Researcher: The target is a putative resolvase from Pseudomonadota: MTMELVGYARVSTTDQDLTHQVEVLTAAGCRKIFSEKISGTKKEGRQAFDECLDYMRDGDTLMVTRIDRLSRSLRDLQNLVYDLEQKNIKLRATEQAVLSH

The starting binder is a nanobody: QVQLQESGGGLVQAGGSLRLSCTTSGFTSGLYVISWFRQAPGEEREFVGAIISGTGSTDYADSVKGRFTISRDNAKNTFYLQMNSLKTEDTAVYYCAKQVMRPSGGIYDIEDYWGQGTQVTVSS

The two are predicted to dock like this:
């Protein structure tokens, strides 16, 4: 009731995997999914991810299909996890989330 | 407008089989997932399995994996939940849902359409 599953999908380069990510996150119970497509020749900001975090509230869970959709490095991931903890946002990846539903 | 109707529920003995049907009507553009959920009295609604419209891929809750299979007919207006090796803990009202992905500016809002449910009762 007070907790929401919010999805984030990201593809790099010309990968057409976005549709699959969105479908998997939908099946996992996400009601709103933020997505972005990163061009291999252009650097696009993390606008959709920032919008996703702005939408989320205390107690919500951020869902991705794989953790590597969130960061390019371990240091970036550590910083992200810290930020999520400060906002009381849980993080789950659907590679394991099928077991929890 | 989208409507869903489940059928095929009933009473079956443990170890038996039952096939549920979910007939969909109404047009939706774009992608969707057909999902099955179940709810026993006093419990929260539980995910059972889903079939992804674009790929036909299926996924299942661990509690039913290997026993339940989701499929669709050639017309793709009807989806089936084949339930084998039924157990008493499978007793529940089963719902099908059509979860439509509504994209807008890189954001997908998922719109759910639900059937009214069909009772499955597994006796020992």
């Amino acid at each position: 009731m007070t907790m929401e599953l919010v999805g984030y999908a990201r593809v790099s380069t010309t990968d057409q995997d976005l549709t699959h990510q969105v479908e998997v996150l939908t099946a996992a119970g996400c009601r709103k999914i933020f997505s972005e497509k990163i061009s291999g020749t252009k650097k696009e900001g993390r606008q959709a991810f920032d919008e996703c975090l702005d939408y989320m509230r205390d107690g919500d869970t951020l869902m991705v299909t794989r953790i590597d959709r969130l960061s390019r490095s371990l240091r970036d991931l550590q910083n992200l996890v810290y930020d999520l903890e400060q906002k009381n946002i849980k993080l789950r990846a659907t590679e394991q989330a099928v077991l929890s539903h | 407008q989208v409507q869903l109707q489940e059928s095929g529920g009933g009473l079956v003995q443990a170890g038996g089989s039952l096939r549920l049907s979910c007939t969909t009507s109404g047009f939706t553009s774009g992608l969707y997932v057909i999902s099955w959920f179940r709810q026993a009295p006093g419990e929260e609604r539980e995910f059972v399995g889903a079939i992804i419209s674009g790929t036909g891929s299926t996924d299942y809750a661990d509690s039913v994996k290997g026993r339940f299979t989701i499929s669709r007919d050639n017309a793709k207006n009807t989806f089936y939940l084949q339930m084998n090796s039924l157990k008493t803990e499978d007793t529940a009202v089963y719902y099908c849902a059509k979860q439509v992905m509504r994209p807008s500016g890189g954001i997908y809002d998922i719109e759910d359409y639900w059937g009214q449910g069909t009772q499955v009762t597994v006796s020992s």

How does it sit, numbering each chain sequentially rather than by antibody convention?

Modeller: The structures and binding changes here are all computed, with no measurement to confirm them. The nanobody's CDR3 loop runs along a target strand, its Gly106, Tyr108 and Ile110 making backbone hydrogen bonds to target Ser35, Ile33 and Arg31. Binder Asp109 and Asp112 form salt bridges with target Lys32 and Arg31. All three CDR loops also meet a target helix carrying Thr19, Val22, Glu23 and Thr26.

Researcher: With that design as the incumbent, what does L31I in CDR1 do?

Modeller: The candidate is predicted to bind more weakly. Binder Leu31 rests against target Thr19. Isoleucine branches closer to the backbone and may fit less easily, but the complex cannot be placed reliably enough to tell.

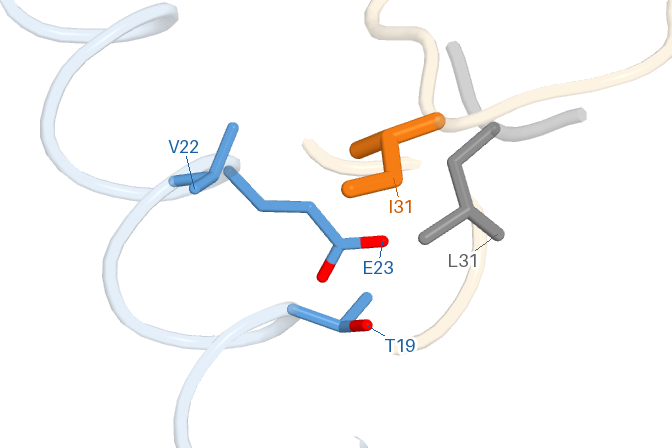
L31I beside target Thr19, Val22 and Glu23, with the old side chain gray, the new one orange and target residues blue. Only one of the repeated predictions is pictured each time, with dashes for its possible hydrogen bonds; the description keeps to bonds found in a majority of the models.

Researcher: And Y108D in CDR3?

Modeller: Predicted binding is far worse. The tyrosine lies against target Val22 and Ser35 while its backbone pairs with Ile33. No dependable arrangement emerges for aspartate, but a short, charged side chain is probably a poor replacement for a ring covering valine.

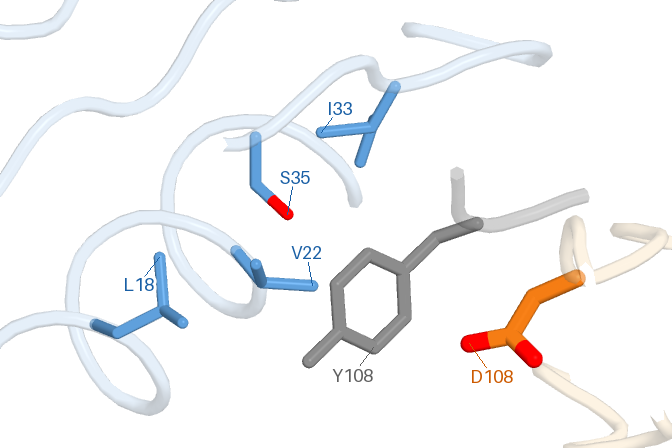
Y108D with target Leu18, Val22, Ile33 and Ser35.

Researcher: What about M101W in the same loop?

Modeller: It is predicted to bind far more weakly. Methionine fits against target Val22 and Glu23. The rigid tryptophan may be too bulky there, though its contacts are uncertain.

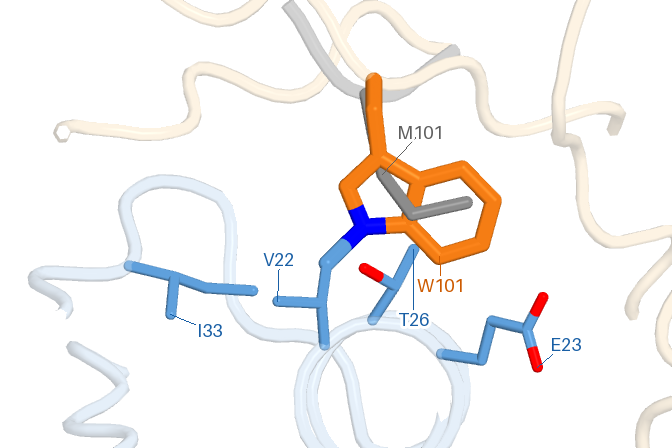
M101W with target Val22, Glu23, Thr26 and Ile33.

Researcher: How does D109R fare?

Modeller: It is expected to bind worse. The aspartate pairs with target Lys32, and arginine would presumably turn that attraction into repulsion. There is no trustworthy structure to check this against.

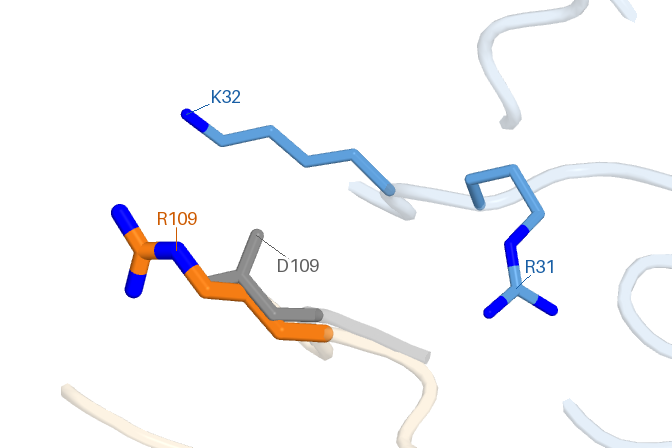
D109R with target Arg31 and Lys32.

Researcher: And G54I in CDR2?

Modeller: Weaker binding is predicted. The glycine backbone hydrogen-bonds to target Glu23. A branched side chain could crowd or reshape the loop, but how this candidate sits is unresolved.

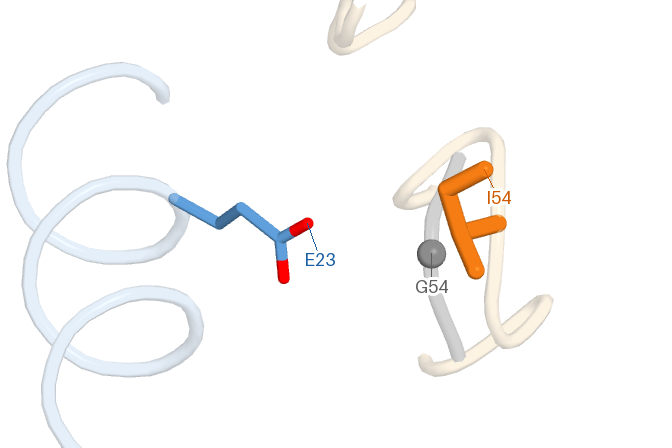
G54I with target Glu23.

Researcher: What does P103R in CDR3 do?

Modeller: It is predicted to bind more tightly and replaces the starting design as incumbent. Proline has no steady target contact, and arginine only grazes target Leu18. Elsewhere, binder Val33 gains contact with target Ala27. These small changes do not clearly explain the gain.

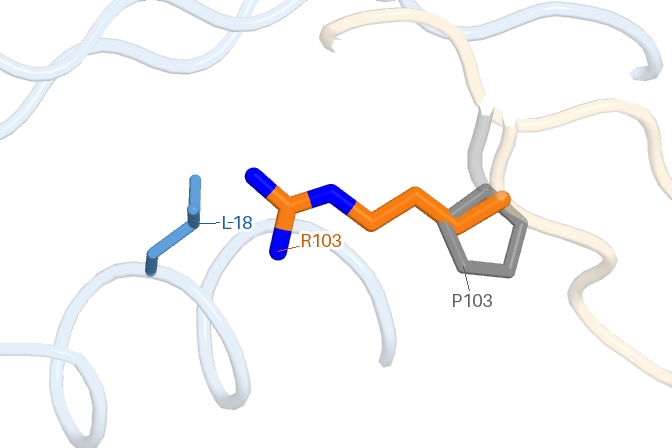
P103R with target Leu18.

Researcher: On that background, what about I52Y in CDR2?

Modeller: This candidate is predicted to bind far better, so the substitution is kept. Isoleucine touches target Glu23 and Val24; tyrosine retains both and reaches Ala27, which binder Val33 stops touching. Binder Thr55 also settles against target His20 and hydrogen-bonds to target Glu23 through both backbone and side chain. The larger ring seems to cover more helix while helping to seat its own loop.

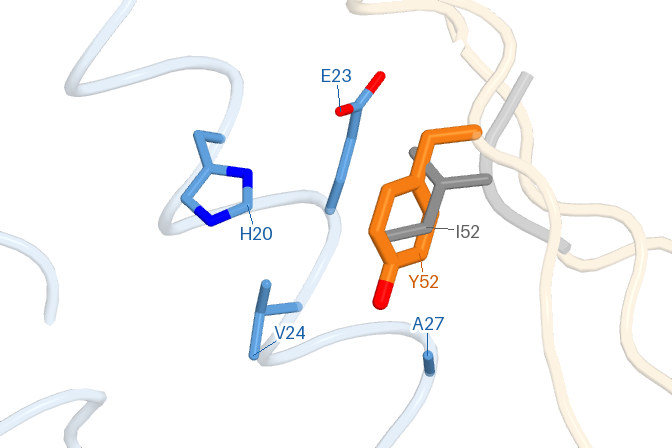
I52Y with target His20, Glu23, Val24 and Ala27.

Researcher: And M101I?

Modeller: Tighter binding is predicted, and the incumbent now carries P103R, I52Y and M101I. Methionine here touches target Val22, Glu23 and Thr26, whereas isoleucine meets only Val22 and Thr26. A compact, nonpolar side chain may match their methyl groups while giving up less flexibility on binding.

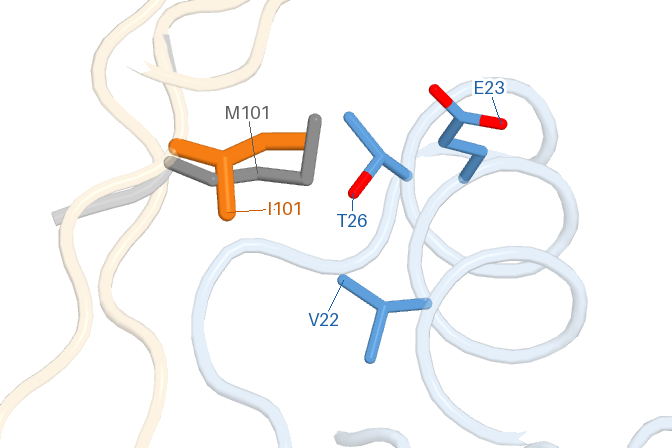
M101I with target Val22, Glu23 and Thr26.

Researcher: What happens with Q99S in CDR3?

Modeller: Predicted binding is about the same, so the incumbent stays. Glutamine leans on target Thr26 and hydrogen-bonds to its backbone, while serine merely brushes target Thr26 and Arg31. That bond apparently brings little net benefit.

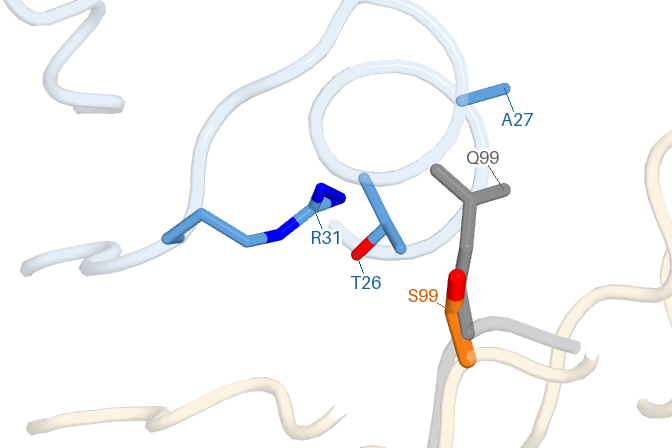
Q99S with target Thr26, Ala27 and Arg31.

Researcher: And I101Q?

Modeller: It is predicted to bind worse than the incumbent. Glutamine keeps isoleucine's contact with target Val22 but trades packing against Thr26 for a hydrogen bond. The bond probably fails to repay the cost of taking a polar amide out of water.

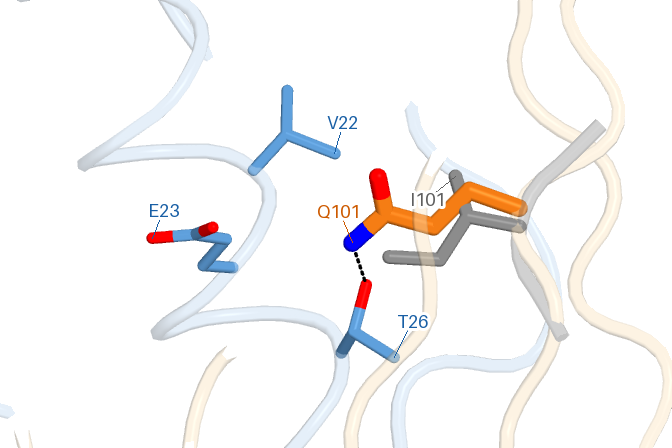
I101Q with target Val22, Glu23 and Thr26.

Researcher: How does L31H compare?

Modeller: Modelled binding is essentially unchanged, and leucine stays. Histidine gives up target Thr19 to touch and hydrogen-bond with target Glu23. Binder Phe47, Thr55 and Ile110 gain contacts with target Ala27, Glu23 and Cys30, respectively, without an overall advantage.

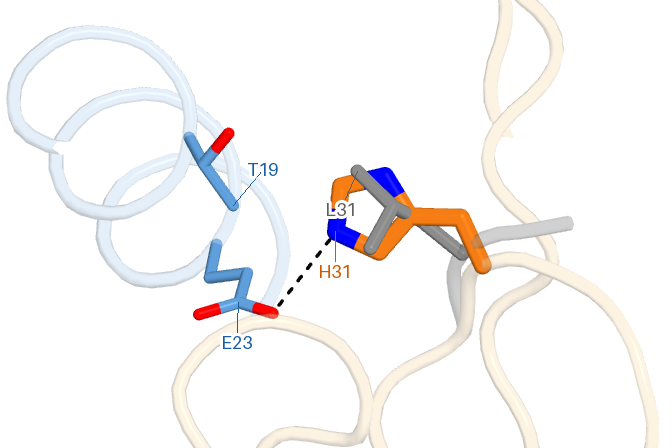
L31H with target Thr19 and Glu23.

Researcher: And L31P?

Modeller: That candidate is predicted to bind more weakly. Proline loses target Thr19 and scarcely reaches Glu23. Binder Ile101 gains contact with target Glu23, but binder Thr55 loses its hydrogen bonds to that residue, and binder Ile110 loses contact with target Ile33. Proline's constrained backbone may shift how the neighbouring loops sit.

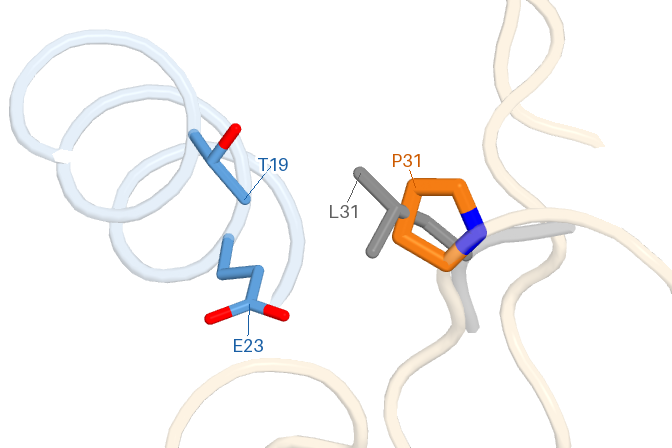
L31P with target Thr19 and Glu23.

Researcher: What about D109E?

Modeller: It is expected to bind about as well, and is not carried forward. Both acids form the salt bridge with target Lys32. Taken with the arginine result, this suggests that charge matters more than length.

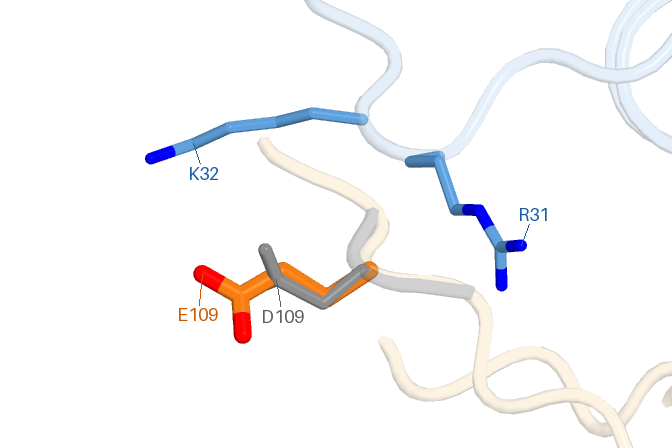
D109E with target Arg31 and Lys32.

Researcher: And Q99A?

Modeller: No real change in binding is predicted, so glutamine remains. Alanine loses the hydrogen bond to target Thr26 and only skims Thr26 and Arg31. Binder Asp109 and Asp112 add packing against target Lys32 and Arg31. As with serine, the longer side chain looks dispensable.

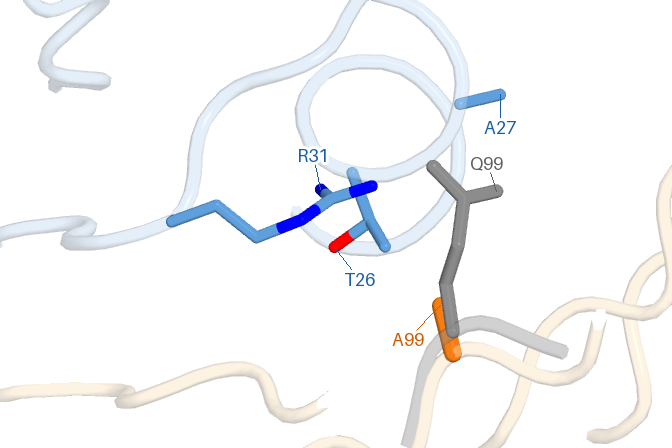
Q99A with target Thr26, Ala27 and Arg31.

Researcher: What does G106L do?

Modeller: Predicted binding is level with the incumbent, which stands. Leucine preserves glycine's backbone hydrogen bonds to target Ser35 and adds packing against it. The backbone seems to do the useful work here.

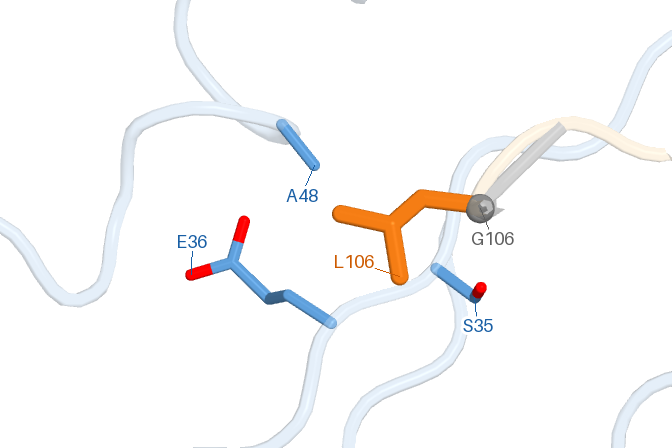
G106L with target Ser35, Glu36 and Ala48.

Researcher: And I107V beside it?

Modeller: It is predicted to bind about equally and is not adopted. Both side chains lie against target Lys32 and Phe34, so the smaller valine appears sufficient.

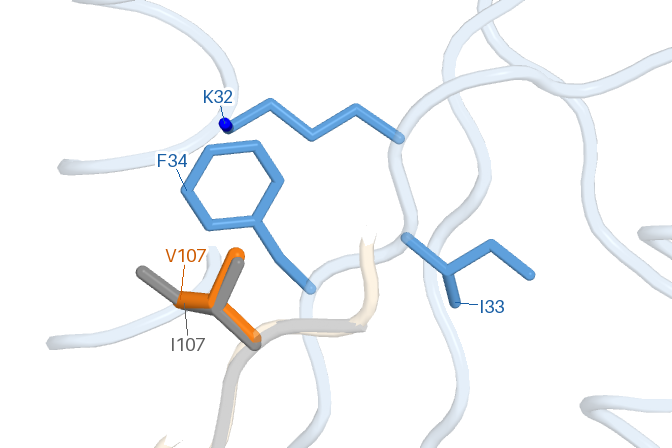
I107V with target Lys32, Ile33 and Phe34.

Researcher: How does Y108E fare?

Modeller: The prediction is weaker binding. Glutamate keeps contact with target Val22 and Ile33, including the backbone pairing with Ile33, and hydrogen-bonds to Ser35 where tyrosine packs against it. As with aspartate, a charge probably suits this largely nonpolar patch less than a ring does.

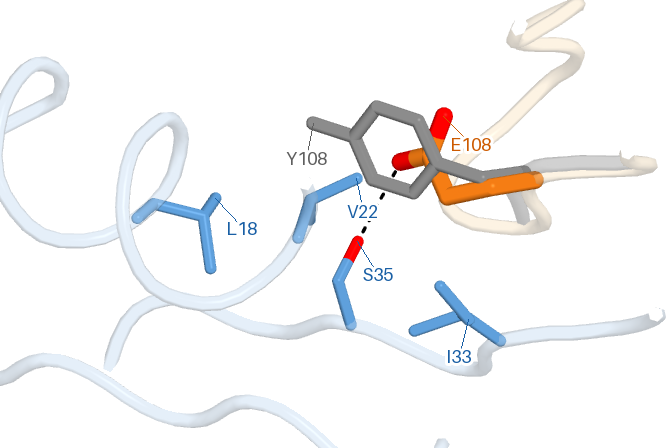
Y108E with target Leu18, Val22, Ile33 and Ser35.

Researcher: Which candidate ranks highest overall?

Modeller: The one carrying I52Y, M101I and P103R, predicted to bind far more tightly than the start, with a confidently modelled interface: QVQLQESGGGLVQAGGSLRLSCTTSGFTSGLYVISWFRQAPGEEREFVGAIYSGTGSTDYADSVKGRFTISRDNAKNTFYLQMNSLKTEDTAVYYCAKQVIRRSGGIYDIEDYWGQGTQVTVSS

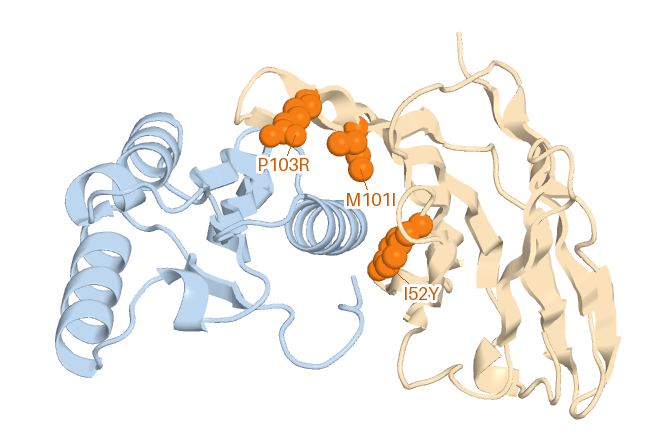
The final complex, target pale blue and binder pale orange, with the I52Y, M101I and P103R side chains as orange spheres.

Researcher: So what does this target want from a binder?

Modeller: The predictions favor covering its helix while pairing with its strand. Against the helix, they favor tyrosine at binder position 52, compact, nonpolar isoleucine at 101, and binder Gly54 and Thr55 hydrogen-bonding to target Glu23. Along the strand, they favor backbone pairing through binder positions 106, 108 and 110, with tyrosine at 108 and either acid at 109. Arginine is preferred to proline at 103, for unclear reasons.

The binder tolerates histidine at 31, serine or alanine at 99, leucine at 106 and valine at 107. The predictions argue against isoleucine or proline at 31, isoleucine at 54, bulky tryptophan or polar glutamine at 101, an acid at 108, and a positive charge at 109.